The target was the LPD16 domain-containing protein from uncultured Oscillibacter sp.

Target sequence: AEQAAWKIGWNAYLAVECGAGHWDYHLYDEKFNETKSGELEVVGCSINEVRDMVLFENKLERRSMTPTDHGMLMEKAAMREQEAQAEKRESVLGQLSALKSGQKDKPSPAPEKKHREESR

Starting nanobody binder (both chains numbered sequentially): QVQLVETGGGLVQAGGSLRLSCAASGNISGIYAMGWFRQAPGKQRELVAAINDEGYIRYADSVKGRFTISRDNTKGSVYLQMNSLKPEDTAVYYCAAIVVLSPNRSRLYWGRGTQVTVSS

Computed backbone of the complex, before any changes:
């Protein structure tokens, strides 16, 4: 399946993949946390046109973009996701330990990512 | 369903001006963004300009300062004022519209295109 990825300036990555009847895309921050994903349904588009529309929708400038390896980006993103899940499990275990010792603490949600503002 | 009809193309001498119009019809209430792409003979179609429903605008570097995109406040029409035209601007110009189907799903519609020819 057709796919590609780009580094956008210093602070973002974009991955695009062709699916059945649509294109899938994923945006990541500089530490490979996923910040947004979605689908674009279209007939007769090239991957570069899809890229450009996703960049437009997310107010990301094309001129600061450089190609990067799609597979390596997805691997780094997967590794980051595994780290985030492990951090969440450790936090839950720490909260359970505090409850056993008589300390009260509210479970914390996973760290909140700052959502990049999108044009609508 | 959204239908897009472009008008305003034609033949013009280098240095001249043209104004393209695109009228959307059908179920236009969901249109989030509209824009213009162009395709020169033997080249891939490229984004020229786009505008969203918040007034955010993007231009290709090659047309900045010469082309101006604008949108009817009722969101049914988009316009491209093309000044200081060069032979390199010769292409079929396509209107495009993005409709948001759900928070993570969009669909892109194309017009049939209008020919712009800039003679030297």
């Amino acid at each position: 399946a057709e796919q590609a990825a780009w580094k956008i300036g210093w602070n973002a990555y974009l991955a695009v993949e062709c699916g059945a009847g649509h294109w899938d895309y994923h945006l990541y921050d500089e530490k490979f946390n996923e910040t947004k994903s979605g689908e674009l349904e279209v007939v007769g588009c090239s991957i570069n046109e899809v890229r450009d529309m996703v960049l437009f929708e997310n107010k990301l400038e094309r001129r600061s973009m450089t190609p990067t390896d799609h597979g390596m980006l997805m691997e780094k993103a997967a590794m980051r996701e595994q780290e985030a899940q492990a951090e969440k499990r450790e936090s839950v275990l720490g909260q359970l330990s505090a409850l056993k010792s008589g300390q009260k603490d509210k479970p914390s949600p996973a760290p909140e990512k700052k959502h990049r503002e999108e044009s609508r | 369903q959204v239908q897009l009809v472009e008008t305003g193309g034609g033949l013009v001498q280098a240095g001249g001006s043209l104004r393209l119009s695109c009228a959307a019809s059908g179920n236009i209430s969901g249109i989030y963004a509209m824009g213009w792409f162009r395709q020169a003979p033997g080249k891939q179609r490229e984004l020229v300009a786009a505008i969203n429903d918040e007034g955010y605008i993007r231009y290709a570097d090659s047309v900045k300062g010469r082309f101006t995109i604008s949108r009817d406040n009722t969101k049914g029409s988009v316009y491209l004022q093309m000044n200081s035209l060069k032979p390199e601007d010769t292409a079929v110009y396509y209107c495009a519209a993005i409709v948001v189907l759900s928070p993570n799903r969009s669909r892109l519609y194309w017009g049939r295109g209008t020919q712009v020819t800039v003679s030297s």

All structures and binding outcomes were computed predictions, and none was tested experimentally.

## Variant 1: position 58

Our calculations indicated that p.Arg58Phe, in the binder's CDR2, favored complex formation. Arg58 had rested against the target's helical Phe56 and hydrogen-bonded to the backbone of target Leu60. Phenylalanine kept only the Phe56 contact, while binder Leu47 newly met target Asp52. An aromatic ring probably suited Phe56 better than a charged side chain did. This variant became the reference.

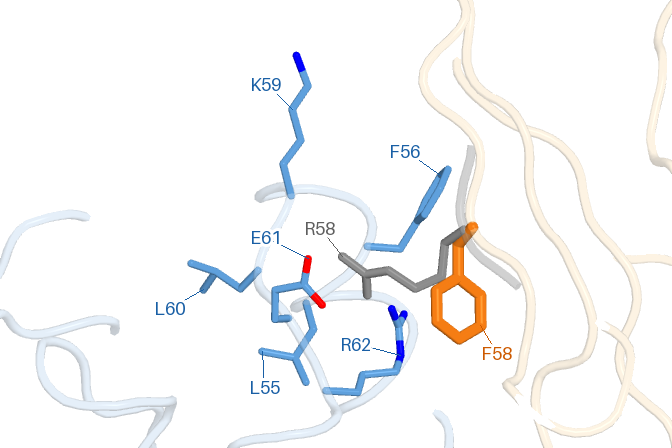
The p.Arg58Phe replacement near target Phe56, Leu60 and Arg62, with the old side chain in gray, the new one in orange and target residues in blue. Only one of the repeated predictions is pictured each time, with dashes for its possible hydrogen bonds; the discussion ignores those that don't recur across predictions.

## Variant 2: positions 106 and 108

Following p.Ser106Thr and p.Leu108Thr in CDR3, the binder was predicted to bind far more weakly. In the reference, these residues made backbone hydrogen bonds to the target strand at Glu39 and Glu41. Ser106 also hydrogen-bonded to target Glu57, and Leu108 lay against target Val42 and Met53. No reliable complex was modelled, so the cause was uncertain, although polar threonine may have fitted that hydrophobic patch poorly.

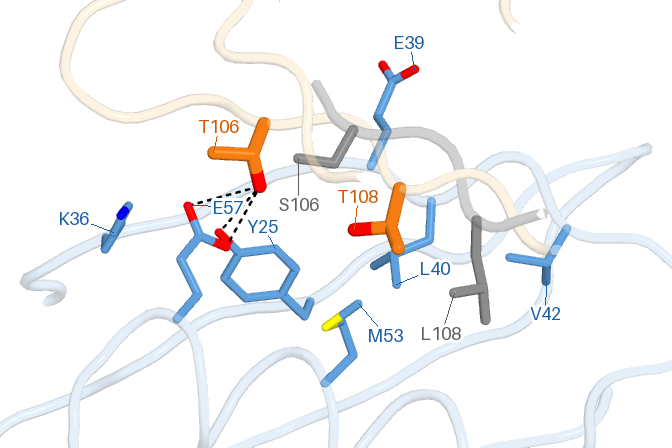
The p.Ser106Thr and p.Leu108Thr replacements near target Glu39, Val42, Met53 and Glu57.

## Variant 3: position 56

When p.Tyr56Thr was introduced into the reference, predicted binding was greatly weakened. The binder's Tyr56, in CDR2, had lain against target Phe56 and Lys59, and the variant could not be placed with confidence. Threonine presumably lacked the reach and flat surface needed to cover both the phenyl ring and the lysine chain.

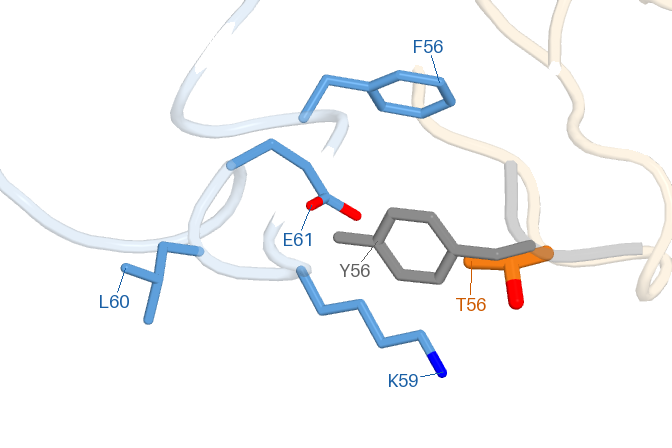
The p.Tyr56Thr replacement near target Phe56 and Lys59.

## Variant 4: positions 56 and 101

Our calculations indicated that p.Tyr56Gly with p.Leu101Phe strongly disfavored complex formation, and no dependable binding orientation emerged. Glycine removed the side chain that had covered target Phe56 and Lys59, whereas Leu101 in CDR3 had only grazed target Glu41. Given variant 3, losing tyrosine was a plausible explanation, but the effect of Phe101 was not isolated.

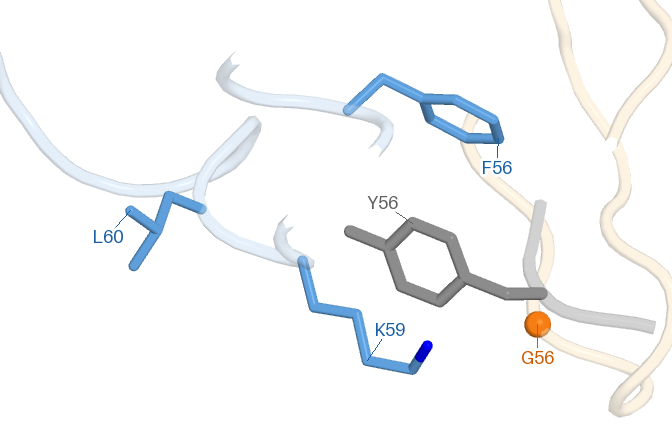
The p.Tyr56Gly replacement near target Phe56, Lys59 and Leu60.

## Variant 5: positions 105 and 107

Following p.Arg105Trp and p.Arg107His in CDR3, modelled binding was much weaker. Each arginine had formed a salt bridge with target Glu41. The new rings still touched Glu41 and hydrogen-bonded to it, and Trp105 kept the contact with target Glu39. Elsewhere, binder Asn104 gained a hydrogen bond to the backbone of target Ser37, and binder Ile98 lost contact with target Glu57. The acidic strand appeared to need positive charge, which hydrogen bonds did not replace.

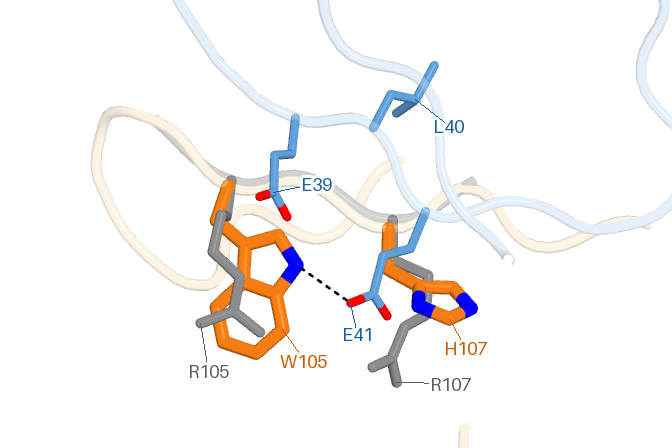
The p.Arg105Trp and p.Arg107His replacements near target Glu39 and Glu41.

## Variant 6: positions 33 and 98

When p.Ala33Ser in CDR1 and p.Ile98Thr in CDR3 were introduced together, predicted binding improved. Ala33 had touched target Phe56, and Ile98 had touched target Met53 and Glu57. Both new residues instead hydrogen-bonded to Glu57, while binder Ser106 lost its bond to that residue. Hydroxyl groups plausibly suited the carboxylate, though this variant could not apportion the gain. It became the reference.

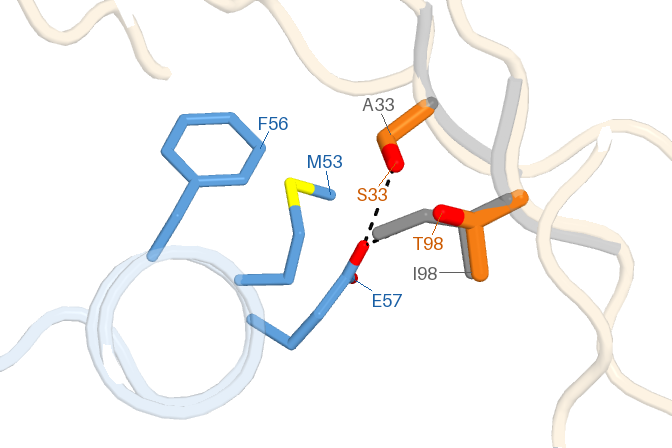
The p.Ala33Ser and p.Ile98Thr replacements near target Met53, Phe56 and Glu57.

## Variant 7: position 58

Our calculations indicated that p.Phe58Tyr was neutral toward complex formation. In the reference, Phe58 touched target Phe56 and Arg62, whereas tyrosine touched only Phe56. Either aromatic ring therefore seemed adequate, and the hydroxyl brought no evident benefit. Phe58 was retained.

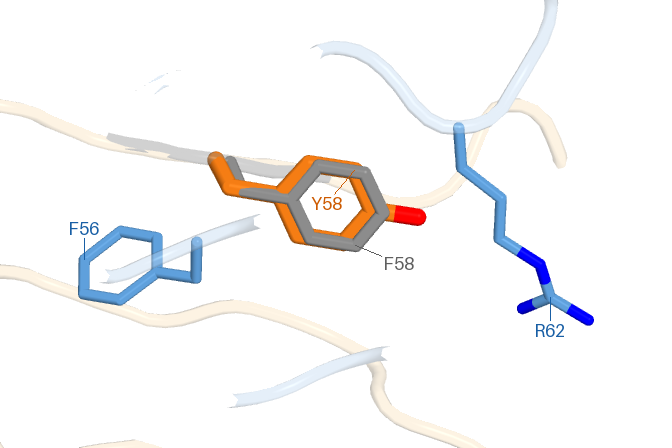
The p.Phe58Tyr replacement near target Phe56 and Arg62.

## Variant 8: position 103

Following p.Pro103Ser in CDR3, the binder was expected to bind about as strongly as before. Proline had only brushed target Lys36, and serine made no persistent contact. Neither that contact nor proline's rigidity appeared important.

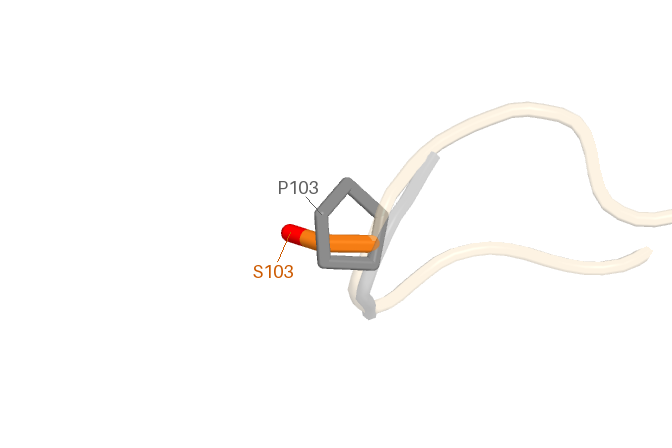
The p.Pro103Ser replacement, with no target residue close enough to be drawn.

## Variant 9: position 98

When the reversion p.Thr98Ile was introduced, predicted binding was essentially unchanged. The hydrogen bond to target Glu57 gave way to packing against target Met53 and Glu57. Because Ser33 was still present, this suggested that it accounted for much of the gain in variant 6. Thr98 remained in the reference.

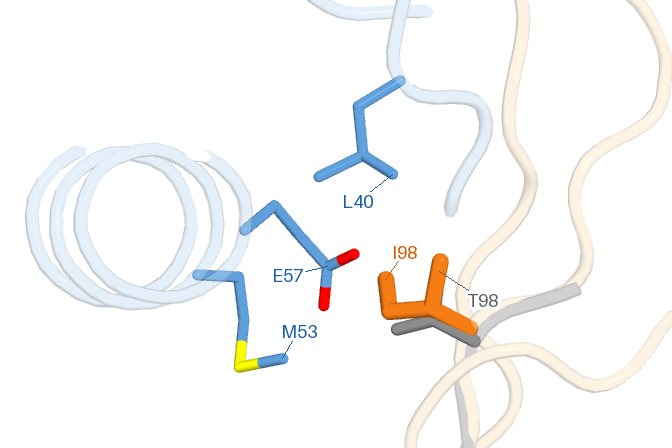
The p.Thr98Ile replacement near target Met53 and Glu57.

## Variant 10: positions 54 and 104

Our calculations indicated that p.Glu54Asp in CDR2 with p.Asn104Gly in CDR3 had little effect on complex formation. Aspartate preserved the salt bridge to target Lys59, and glycine preserved the backbone hydrogen bond to target Glu39, which required no side chain. Binder Lys64 came close to the similarly charged target Arg63 without an evident net penalty.

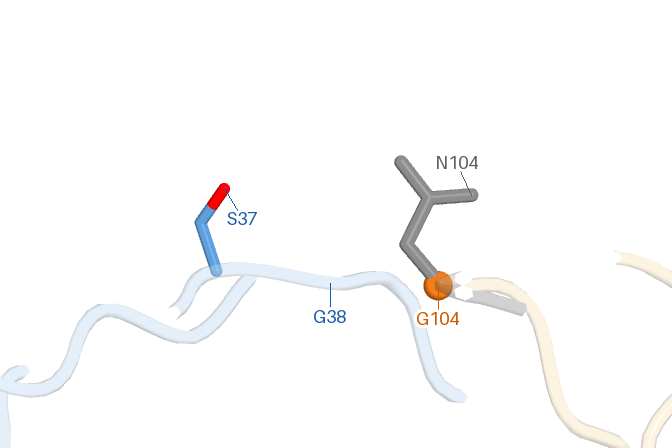
The p.Asn104Gly replacement near target Ser37 and Gly38.

## Variant 11: position 106

Following p.Ser106Thr alone, modelled binding was about as strong as before. Threonine kept the backbone pairing with target Glu39 and Glu41 and added contact with target Leu40, while binder Lys64 again approached target Arg63. This tolerance pointed to p.Leu108Thr as the likelier liability in variant 2, although the reference had since changed.

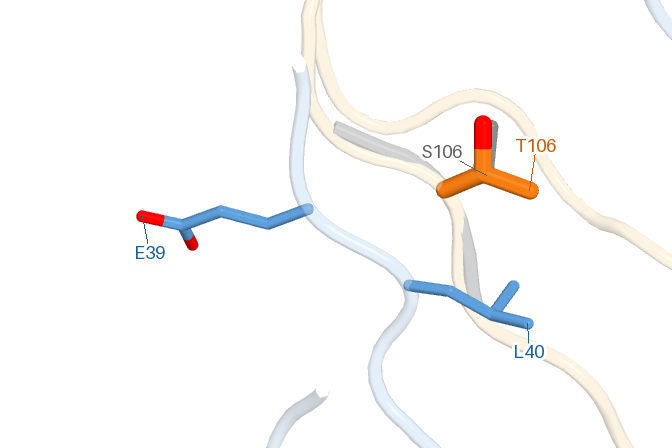
The p.Ser106Thr replacement near target Glu39 and Leu40.

## Variant 12: positions 107 and 108

When p.Arg107Gly and p.Leu108Ile were introduced, predicted binding was weakened. Glycine lost the salt bridge to target Glu41 and scarcely reached that residue. Isoleucine kept leucine's backbone bond to Glu41 and contact with target Val42, and added target Leu40 and Met53. Binder Leu101 also settled against Glu41. As in variant 5, lost positive charge was the likelier cause, though neither replacement was tested alone.

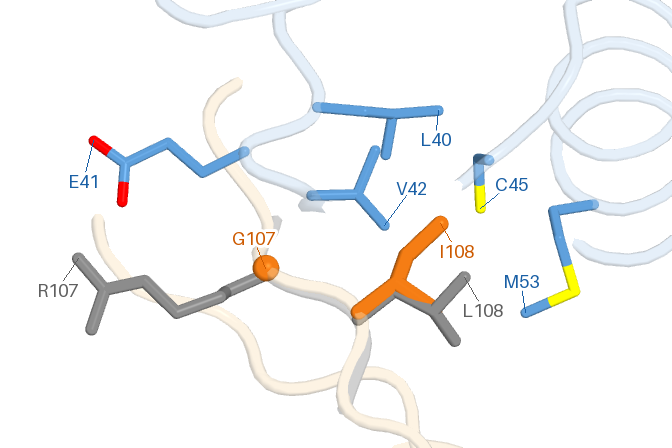
The p.Arg107Gly and p.Leu108Ile replacements near target Leu40, Glu41, Val42 and Met53.

## Variant 13: position 51

Our calculations indicated that p.Ile51Phe in CDR2 disfavored complex formation. Both side chains made only marginal contact with target Phe56, so direct contacts did not explain the result. Binder Leu47 shifted from target Asp52 to Phe56, suggesting an indirect effect on neighboring residues.

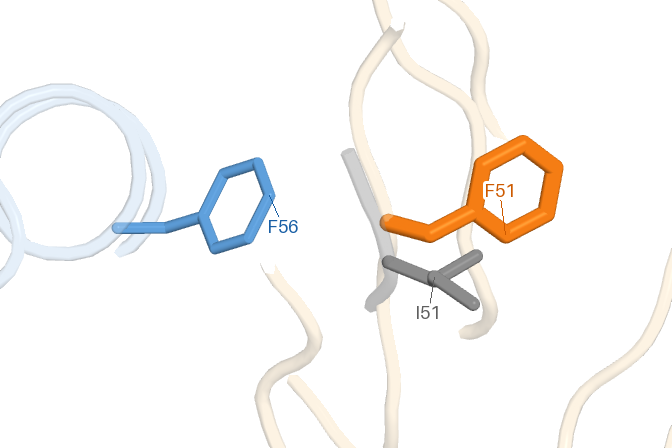
The p.Ile51Phe replacement near target Phe56.

## Variant 14: position 32

Following p.Tyr32Gly in CDR1, the binder was predicted to bind about as well as the reference. Tyrosine had rested against target Glu57, whereas glycine made no lasting contact, and binder Lys64 drew near target Arg63. The ring seemed dispensable, perhaps because binder Ser33 and Thr98 already engaged Glu57.

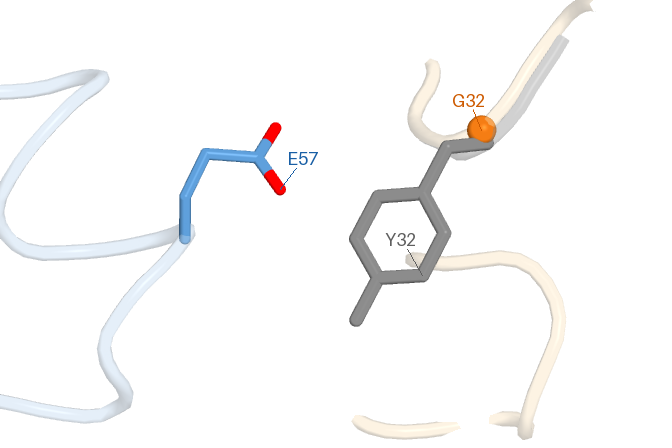
The p.Tyr32Gly replacement near target Glu57.

## Variant 15: position 54

When p.Glu54Asp was introduced alone, computed binding was essentially unchanged. The shorter acidic side chain still formed the salt bridge with target Lys59, consistent with variant 10.

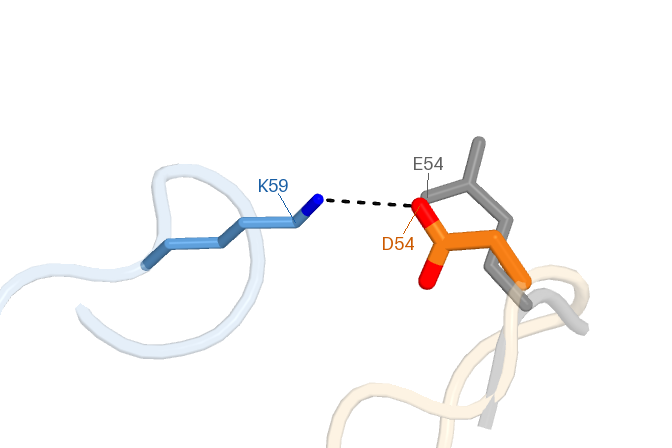
The p.Glu54Asp replacement near target Lys59.

## Variant 16: position 54

Our calculations indicated that p.Glu54Gln neither favored nor disfavored complex formation. Uncharged glutamine lost the salt bridge to target Lys59 and found no stable partner. That ion pair thus appeared to contribute little, so the presence of a salt bridge did not by itself establish its importance.

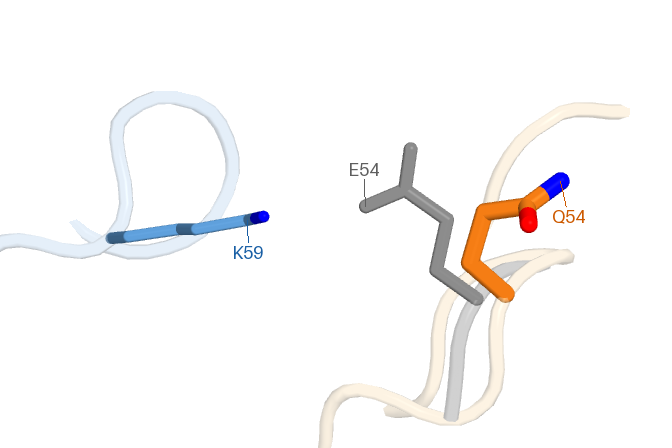
The p.Glu54Gln replacement near target Lys59.

## Variant 17: position 51

Following p.Ile51Lys, predicted binding stayed about the same. Like isoleucine, lysine only skimmed target Phe56. Binder Leu108 gained contact with target Leu40, and binder Tyr32 lost contact with target Glu57. Flexible lysine may have been easier to accommodate than the rigid ring of variant 13, but the contacts did not establish this.

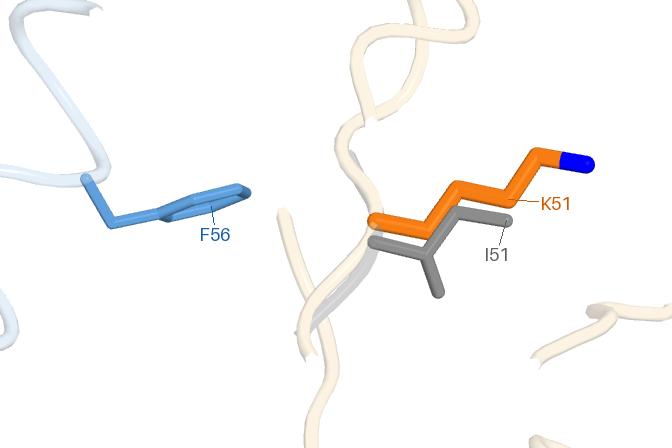
The p.Ile51Lys replacement near target Phe56.

## Variant 18: position 56

When p.Tyr56Ile was introduced, modelled binding was sharply weakened. Isoleucine kept the contact with target Lys59 but lost target Phe56. Nearby, the backbone of binder Ile57 hydrogen-bonded to target Arg62, and binder Phe58 moved from Arg62 to target Glu61. Together with variants 3 and 4, this suggested that hydrophobicity alone was insufficient and that a large ring was needed to reach Phe56.

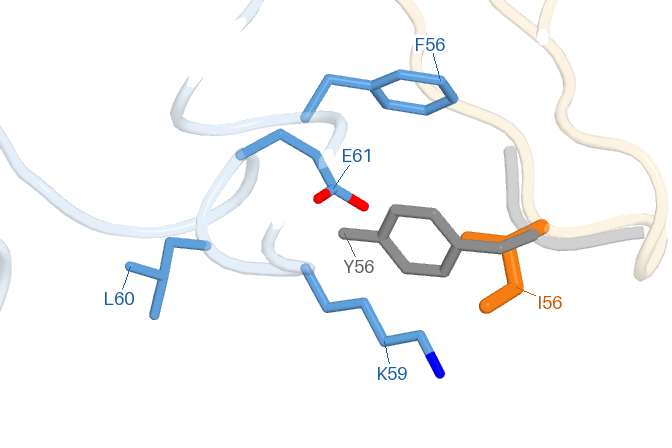
The p.Tyr56Ile replacement near target Phe56, Lys59 and Glu61.

## Variant 19: position 106

Our calculations indicated that p.Ser106His favored complex formation. Histidine kept the backbone pairing with target Glu39 and Glu41 and added a hydrogen bond to target Glu57, which neither serine nor threonine made in this background. Binder Ser33, Thr98 and Leu101 also gained packing against target Glu57, Met53 and Glu41, respectively. The longer polar side chain probably helped by linking the target's strand and helix. This variant became the reference.

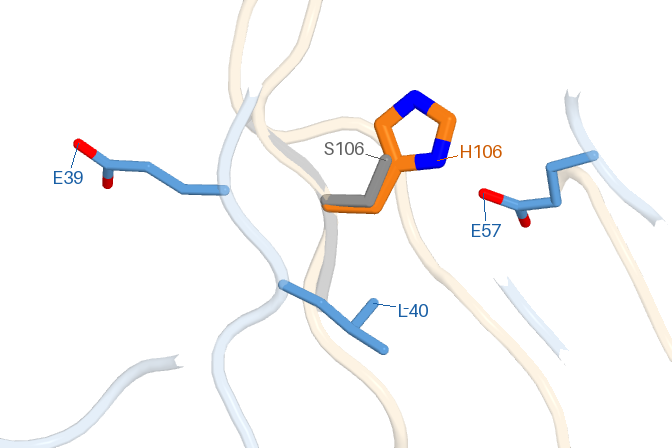
The p.Ser106His replacement near target Glu39, Leu40 and Glu57.

## Resulting design and target preferences

The best design was variant 19, which carried p.Ala33Ser, p.Arg58Phe, p.Ile98Thr and p.Ser106His. Its interface was modelled with confidence, and its predicted binding was far better than that of the starting nanobody.

Final sequence: QVQLVETGGGLVQAGGSLRLSCAASGNISGIYSMGWFRQAPGKQRELVAAINDEGYIFYADSVKGRFTISRDNTKGSVYLQMNSLKPEDTAVYYCAATVVLSPNRHRLYWGRGTQVTVSS

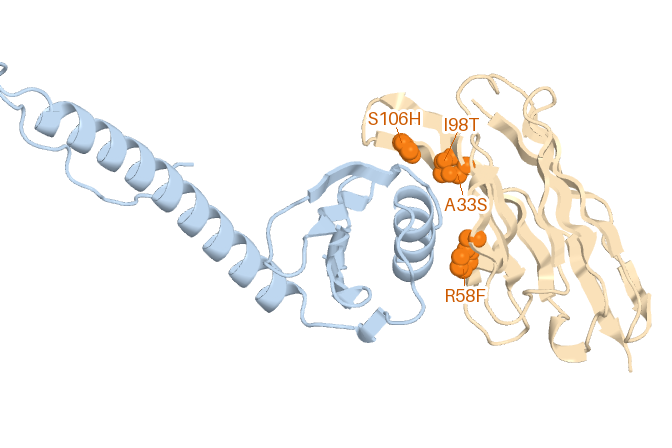
The whole final complex, with the target in pale blue, the binder in pale orange and side chains that differ from the start as orange spheres.

Around target Phe56, the predictions favored aromatic binder residues: tyrosine at 56 and phenylalanine or tyrosine at 58. Target Glu57 was best served by hydrogen-bonding side chains, notably binder Ser33 and His106, while position 98 accepted threonine or isoleucine. Along the target's Glu39 to Glu41 strand, the predictions favored CDR3 backbone pairing, arginines at binder positions 105 and 107, and probably a hydrophobic residue at 108 facing target Val42.

Binder framework residues Phe37, Arg45 and Trp110 also met target Glu49, but were never varied. Binder positions 32, 54, 103 and 104 tolerated the replacements tried. The predictions argued against a smaller, nonaromatic residue at binder position 56, phenylalanine at 51 and, on evidence from paired replacements only, threonine at 108 or removal of the positive charges facing target Glu41.